Target, bacterial Stage 0 sporulation protein A homolog: MESIRILMAEDDDVDAMAIQRGFREAKILNEFVRAKDGIEALEIMRGQNGHKTIAPPYVVLLDLNMPRMDGFAFLDELRQDEKLQQMVVFVLTTSKDDEDRMRAYSKCIAGYIVKSEAGKGFANLIAMLDYYWRIVILP

Starting minibinder: DKKIYKIFIEYIKKFWKLFQKLDDVKNLEDYEKIAKELYELYDEFVKELKKNGGVDERHKEIIENMYEFLKEILKEYKERIIEREKKQ

Here is the predicted structure of the unmutated complex.
């Protein structure tokens, strides 16, 4: 049984490294695949990126603030895609804005994490997803 | 299959809310309340999966390991709260 992979859509290299370090310190040892924006994330998910691939099972960790295709535009594309519309997405962002949170949830995210408030709870949830995956895929 | 996936999404959202509360807990009284809610939610999750054919006898070990993992998580949070209170 393979562990859940994490597709991280984050445009800032420093933030991406800080997020991965923070998750490692919180004992998230799952494999990360990094996309620099929503366009690259979709290419990877659709198997159209020549250099990066990701195979199920995976979840998406999404920053709302990205160039070219921001997180909301990414969610719109994802939910309209017949093959990807049920993908589990967690938003990890700096925004504490209730409107951003409500807007993200209206696009069917599983959780909204403010970067400054991230603790061990998210790592624990990710670890529980590994157990669930093993249950769901067994015949 | 779609039904099992929808159950999964529903319960992930609920687990996330409780883990967020657990991250913010400051005292044993609030901890015990949240811990009780987490155990109840876990039981509901497994029951809902069984009712819809998502788990059976083949998954017994995985379900037991998931429960033990939850117990370990809660033990770690409790130990941190007890240590914090000793320093008051």
């Amino acid at each position: 049984m393979e562990s859940i992979r994490i597709l991280m859509a984050e445009d800032d290299d420093v933030d991406a490294m800080a997020i991965q370090r923070g998750f490692r310190e919180a004992k998230i040892l799952n494999e990360f695949v990094r996309a620099k924006d929503g366009i690259e994330a979709l290419e990877i998910m659709r198997g159209q990126n020549g250099h990066k691939t990701i195979a199920p099972p995976y979840v998406v960790l999404l920053d709302l603030n990205m160039p070219r295709m921001d997180g909301f535009a990414f969610l719109d594309e994802l939910r309209q895609d017949e093959k990807l519309q049920q993908m589990v997405v967690f938003v990890l962002t700096t925004s504490k804005d209730d409107e951003d949170r409500m807007r993200a949830y209206s696009k069917c995210i599983a959780g909204y994490i403010v970067k400054s408030e991230a603790g061990k709870g998210f790592a624990n949830l990710i670890a529980m997803l590994d157990y669930y995956w093993r249950i769901v895929i067994l015949p | 299959d779609k039904k099992i996936y929808k159950i999964f999404i529903e319960y992930i959202k609920k687990f996330w809310k409780l883990f967020q509360k657990l991250d913010d807990v400051k005292n044993l009284e609030d901890y015990e309340k949240i811990a009780k809610e987490l155990y109840e939610l876990y039981d509901e999750f497994v029951k809902e999966l069984k009712k819809n054919g998502g788990v059976d006898e083949r998954h017994k070990e995985i379900i037991e390991n998931m429960y033990e993992f939850l117990k370990e998580i809660l033990k770690e949070y409790k130990e941190r709260i007890i240590e914090r209170e000793k320093k008051q």

All structures and binding outcomes here were predicted by computation, and none was measured.

## Mutant 1: M66Q

M66Q was computed to be unfavorable against the starting design, the first reference. On binder helix 3, M66 had rested against target M128 and Y131, whereas the mutant could not be placed reliably. A polar amide probably suited this hydrophobic patch poorly.

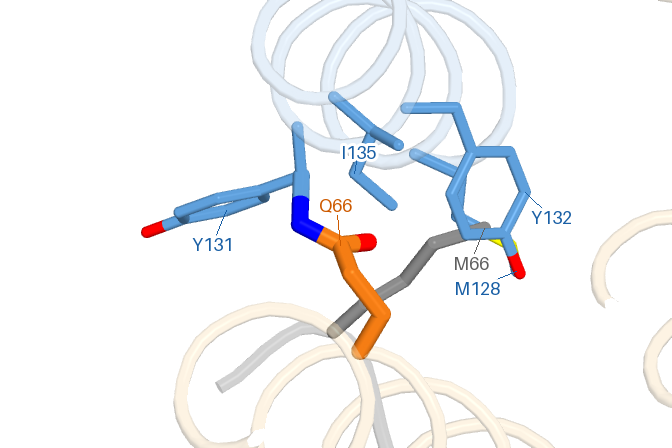
M66Q, with the old side chain in gray, the new one in orange, and target M128, Y131, Y132 and I135 in blue. Only one of the repeated predictions is pictured each time, with dashes for its possible hydrogen bonds; a bond that most other predictions lack is treated as absent in the text.

## Mutant 2: K13R/F15Y/F45Y

K13R/F15Y/F45Y was also computed to be unfavorable. Binder K13 and F15 on helix 1 had met target A110 and M128, respectively, and F45 on helix 2 had met target Y132. The mutant's binding mode was uncertain. Burying new hydroxyls may have been costly, but no mutation could be singled out.

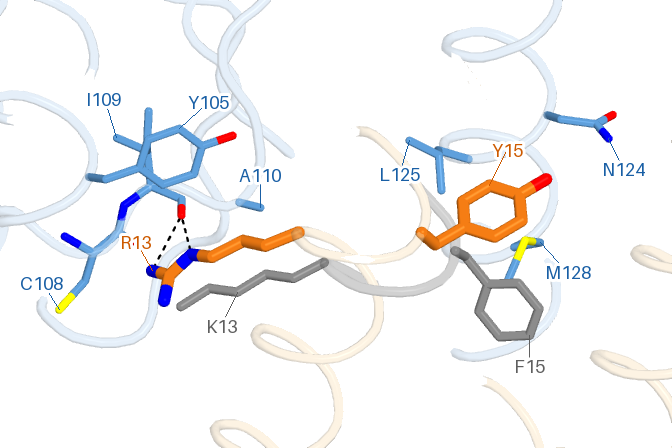
K13R and F15Y near target A110, L125 and M128.

## Mutant 3: I4V/I62M/N65Q

The computed effect of I4V/I62M/N65Q was neutral, so the reference stayed. Binder V4 engaged target V136 more fully, M62 kept target I135 while trading Y131 for R134, and Q65 only grazed target Y131. Gains and losses may have balanced.

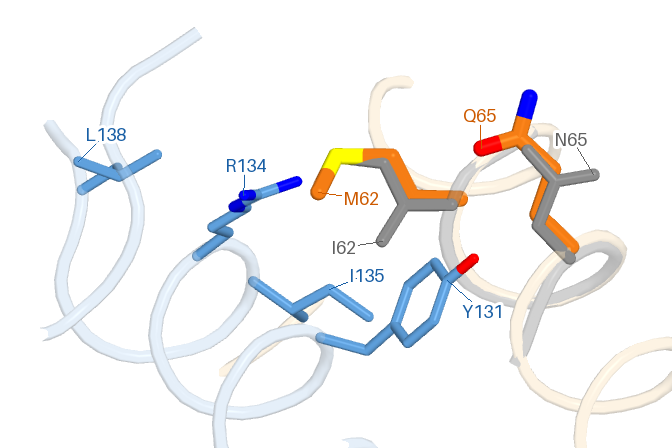
I62M and N65Q beside target Y131, R134 and I135.

## Mutant 4: R58V/I63L/F69Y

R58V/I63L/F69Y, all on helix 3, was computed to be neutral and was not kept. V58 gave up the arginine's hydrogen bond to the target P139 backbone, suggesting that bond was dispensable. Position 63 still lacked a stable partner, and Y69 covered target A127, M128 and Y131 as phenylalanine had.

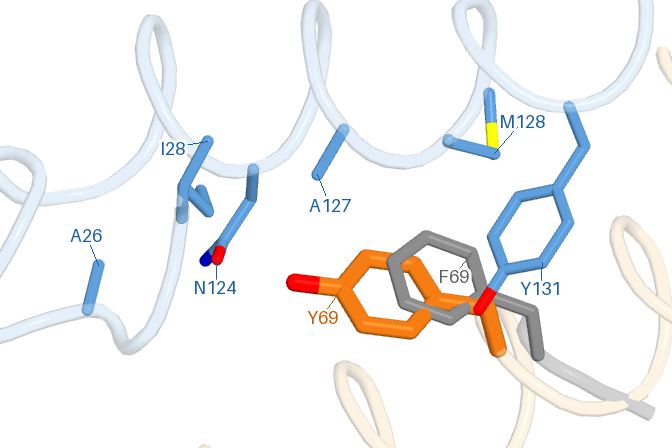
F69Y with target A127, M128 and Y131.

## Mutant 5: I4F

I4F was computed to be favorable and became the reference. Early in binder helix 1, isoleucine had only brushed target V136. Phenylalanine settled against it and made a backbone hydrogen bond to target Y132, while binder I63 gained target I135. The larger hydrophobic side chain probably filled this site better.

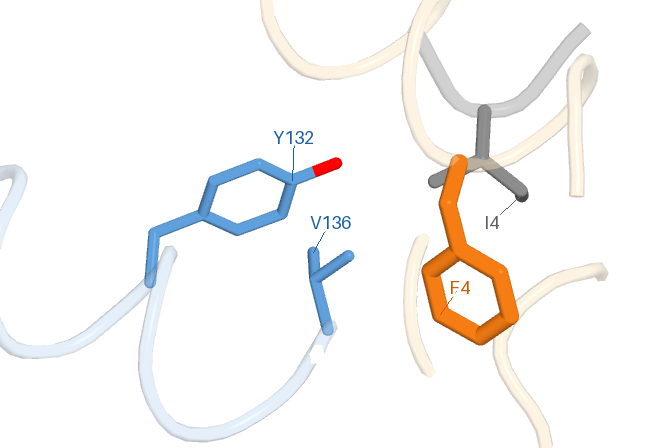
Binder I4F beside target Y132 and V136.

## Mutant 6: F8L/I9Q/Y42N

F8L/I9Q/Y42N was computed to be strongly unfavorable, and no dependable complex emerged. Binder F8 had lain against target V88, L129 and Y132, and I9 against V88, while Y42 had no consistent contact. Losing the F8 ring was a plausible cause, though it was not tested alone.

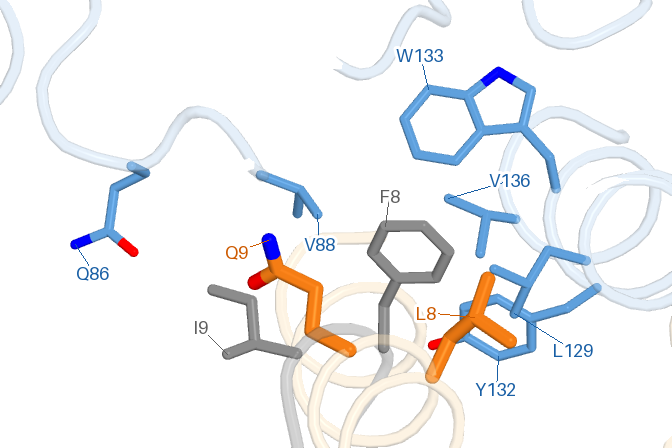
F8L and I9Q, overlaid on the reference pose, near target V88, L129 and Y132.

## Mutant 7: I9Q/F45V/G54L

Computed to be favorable, I9Q/F45V/G54L was carried forward. Binder Q9 retained target V88 and added hydrogen bonds to the backbone of target loop residues Q86 and M87, natural partners for an amide. V45 still reached target Y132. L54, in a binder loop, met target I135 where glycine had made no lasting contact, and binder L49 joined it. Either the polar or the hydrophobic additions could have supplied the gain.

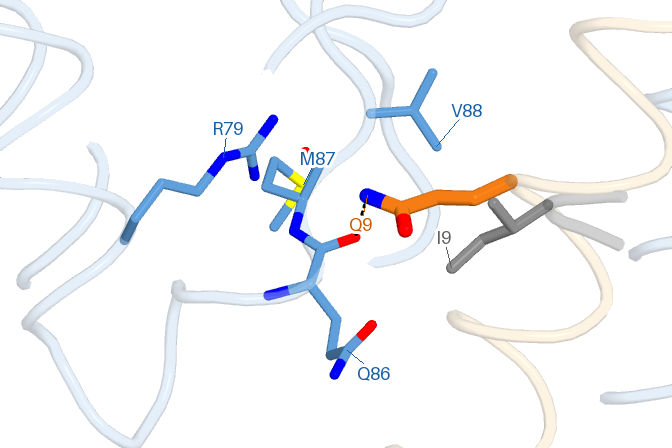
I9Q next to target Q86, M87 and V88.

## Mutant 8: K2L/F4L/F69Q

For K2L/F4L/F69Q, the computed result was unfavorable. Binder position 2 remained peripheral, and L4 kept target V136 but lacked the ring. Q69 lost target N124 and put an amide against the largely nonpolar A127, M128 and Y131. A salt bridge from binder D24 to target K96 also disappeared, leaving several possible causes.

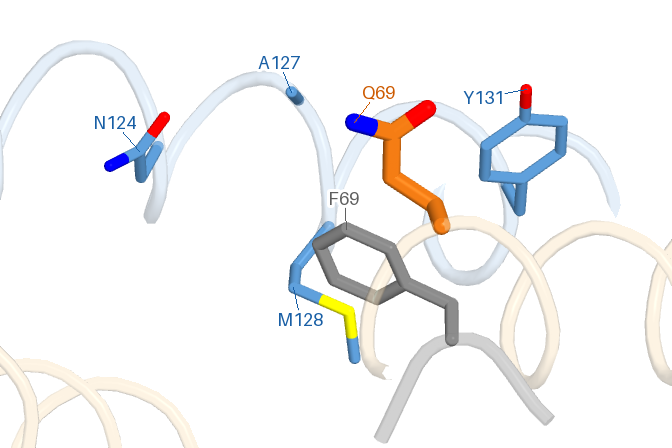
F69Q facing target N124, A127, M128 and Y131.

## Mutant 9: Y42N/N65E/M66L

Y42N/N65E/M66L was computed to be favorable and took over as the reference. Unlike the tyrosine, N42 on helix 2 engaged the target, touching M128 and hydrogen bonding to Y132. Binder E65 kept target Y131 and formed a salt bridge with R134, while L66 added target Y132 to M128 and Y131. Polar pairing around a hydrophobic center probably helped, although the contributions were not separated.

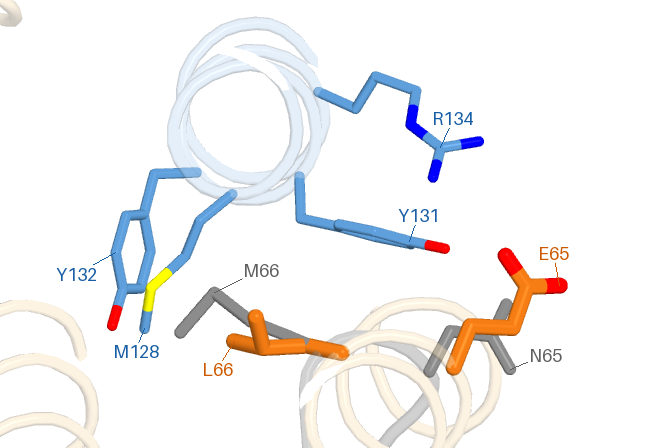
M66L and N65E with target M128, Y131, Y132 and R134.

## Mutant 10: I62K

On its own, I62K was computed to be strongly unfavorable. The helix 3 isoleucine had nestled among target R134, I135 and L138, and lysine retained only I135. Since methionine had been tolerated in mutant 3, the likely problem was a positive charge in a hydrophobic site beside target R134.

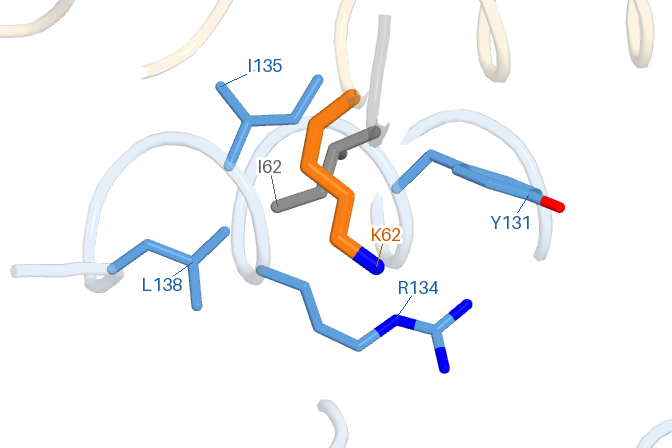
I62K among target R134, I135 and L138.

## Mutant 11: I12A/V46I/L49M

I12A/V46I/L49M was computed to be unfavorable. Binder I12 had filled a hydrophobic patch of target V88, F90 and L129, whereas alanine merely skimmed the surface. On helix 2, position 46 stayed off the interface and M49 added target Y132. The space left at position 12 seemed the likeliest cost.

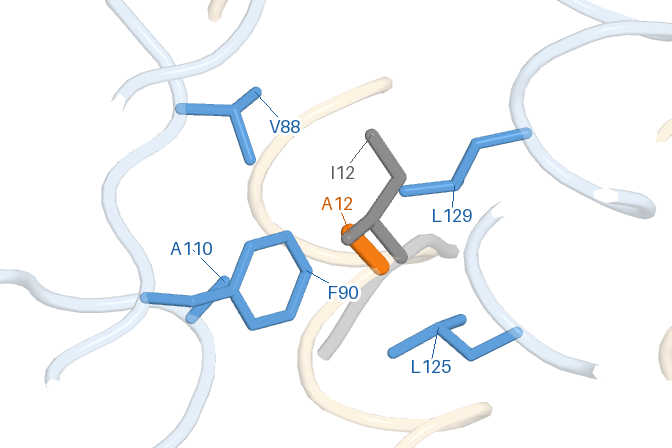
I12A opposite target V88, F90 and L129.

## Mutant 12: L49Y/I63M/L70A

A strongly unfavorable outcome was computed for L49Y/I63M/L70A. Binder Y49 added target Y132 and M63 engaged target I135 more fully, but A70 nearly lost target M128. Binder F4 also left target I4 and P57, and Y5 lost its hydrogen bond to the target Y58 backbone. Repacking between the binder's helices may have shifted the interface.

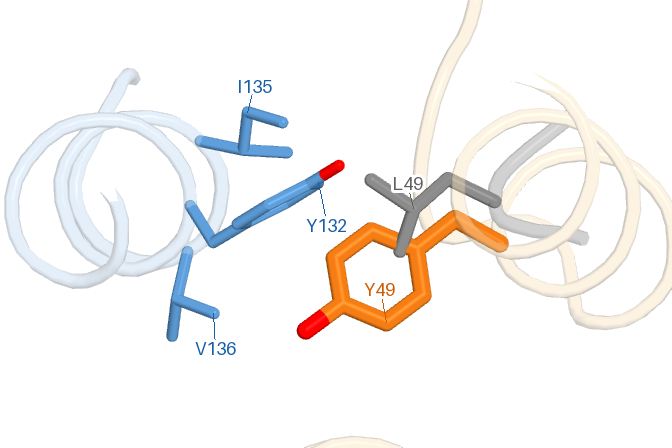
L49Y near target Y132, I135 and V136.

## Mutant 13: F4L/Q9F/L66P

F4L/Q9F/L66P was computed to be unfavorable. Binder F4 had spanned target I4, P57, Y132 and W133, while leucine reached only W133 and V136. F9 gained target V88, and P66 exchanged target M128 for I135. Proline may have distorted helix 3, compounding the loss of the ring.

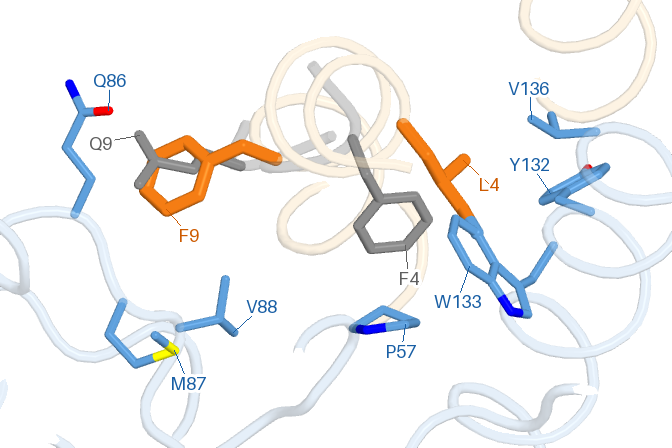
F4L and Q9F with target P57, V88, W133 and V136.

## Mutant 14: E76D

E76D was computed to make little difference and was not adopted. The shorter acid on helix 3 lost the salt bridge to target K120. That pair apparently contributed little, as is common for charges exposed to water.

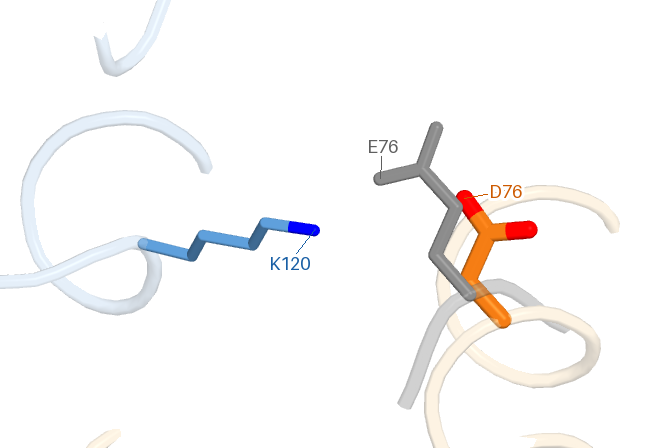
E76D and target K120.

## Mutant 15: Y77Q

Y77Q, likewise computed to be neutral, left the reference unchanged. The tyrosine's hydrogen bond to target N124 vanished, as did the bridge from binder E76 to target K120. Polar contacts at this end of helix 3 again seemed expendable.

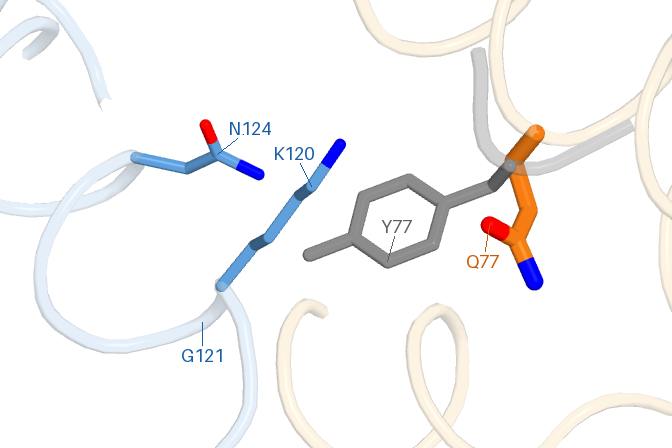
Y77Q near target K120, G121 and N124.

## Mutant 16: F4N/Q9F/D23N

Together, F4N/Q9F/D23N were computed to be unfavorable. Binder F9 spread over target V88, I109 and A110, but N4 gave up the ring's contacts and scarcely reached target V136. N23 lost the aspartate's hydrogen bonds to the backbone of target K120 and G121, at a helix start where negative charge is generally welcome. These losses presumably outweighed any gain.

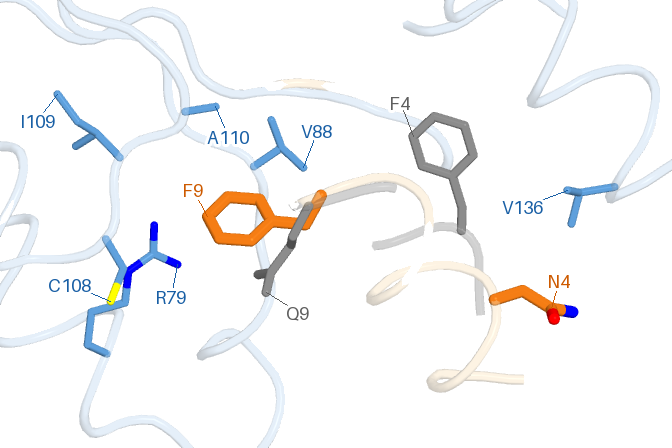
F4N and Q9F, with the old binder overlaid on the new pose, near target V88, I109, A110 and V136.

## Mutant 17: Q9S/F15Y/F69M

No appreciable change was computed for Q9S/F15Y/F69M, and the reference stood. Binder position 9 was marginal before and after. Y15 kept target L125, M128 and Y132 and hydrogen bonded to the last, while M69 held target A127 and Y131 but lost N124 and M128. These effects may have offset each other.

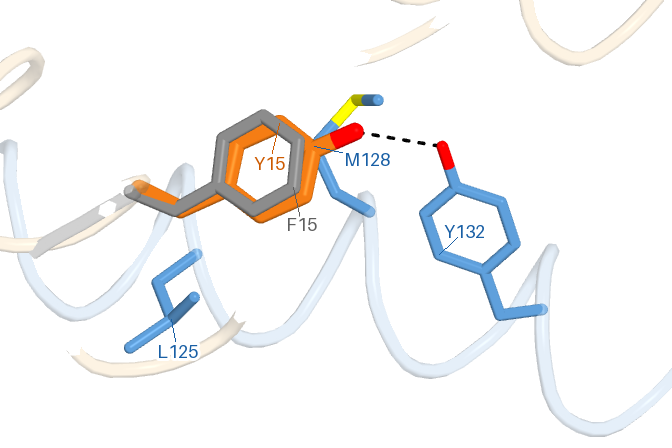
F15Y against target L125, M128 and Y132.

## Mutant 18: D23V/H59S/F69E

D23V/H59S/F69E was computed to be strongly unfavorable. Valine could not reproduce the hydrogen bonds of binder D23. S59 lost the histidine's bond to the target I135 backbone and most of its contact with I135 and L138. E69 left target N124 and A127 and set a charge against M128 and Y131. Each change could have contributed.

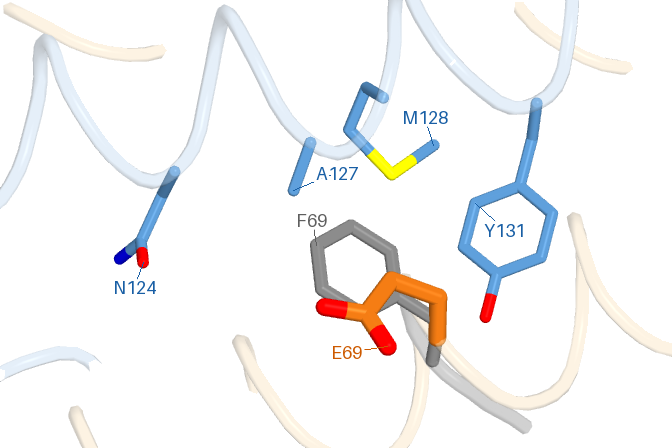
F69E beside target N124, A127, M128 and Y131.

## Mutant 19: F4Y/K13A/F15M

The computed outcome for F4Y/K13A/F15M was unfavorable. Binder Y4 kept target P57 and W133 but traded I4 and Y132 for V136. A13 hardly reached target A110, and M15 retained the phenylalanine's partners. Binder D23 also lost its bond to the target K120 backbone. These modest shifts pointed to no single cause.

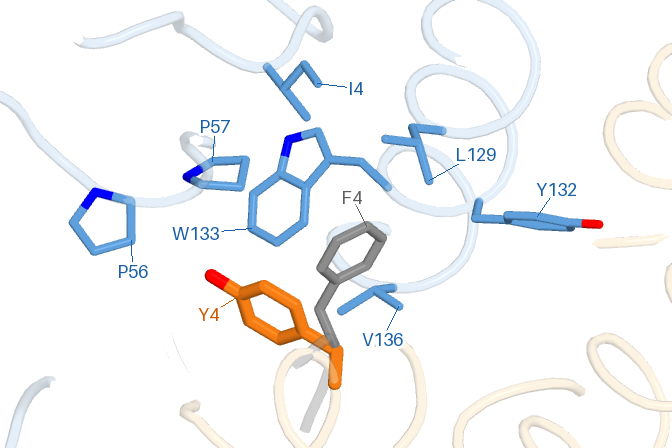
F4Y among target I4, P57, Y132, W133 and V136.

## The best design and what the target wanted

Mutant 9 was the best design, carrying I4F/I9Q/Y42N/F45V/G54L/N65E/M66L. It was computed to be far more favorable than the start, with a confidently predicted interface.

Final sequence: DKKFYKIFQEYIKKFWKLFQKLDDVKNLEDYEKIAKELYELNDEVVKELKKNGLVDERHKEIIEELYEFLKEILKEYKERIIEREKKQ

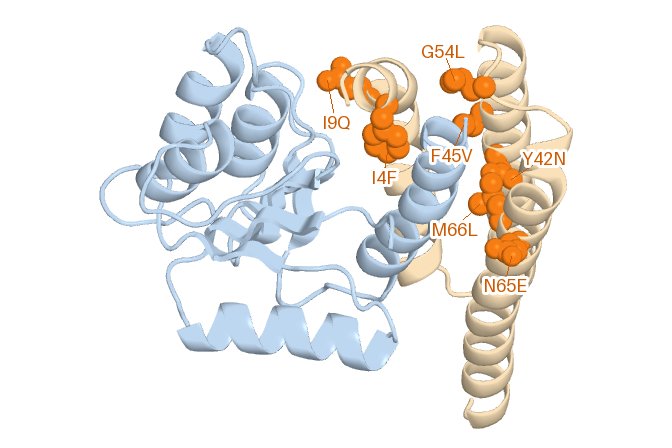
The final complex, with the target in pale blue, the binder in pale orange and side chains that differ from the start as orange spheres.

The predictions favored hydrophobic coverage of the target helix bearing L125, M128, Y131, Y132 and I135, and of the neighboring V88 and F90. Single mutations supported phenylalanine at binder position 4 and nonpolar side chains at 62 and 66. Combined mutations suggested keeping F8, a bulky aliphatic residue at 12, L70, and an aromatic residue or methionine at 69. Binder W16 and F19 made broad contacts around target G121 and L125 but were never varied.

The favored design also gave polar groups specific partners: binder D23 and H59 with the target backbone, N42 with target Y132, and E65 with target R134, although none was tested alone. Binder positions 58, 76 and 77 tolerated change. The predictions argued against lysine at 62 and glutamine at 66 and, less directly, against proline at 66, an amide or acid at 69, and trimming the large hydrophobic side chains at 4, 8, 12 and 70.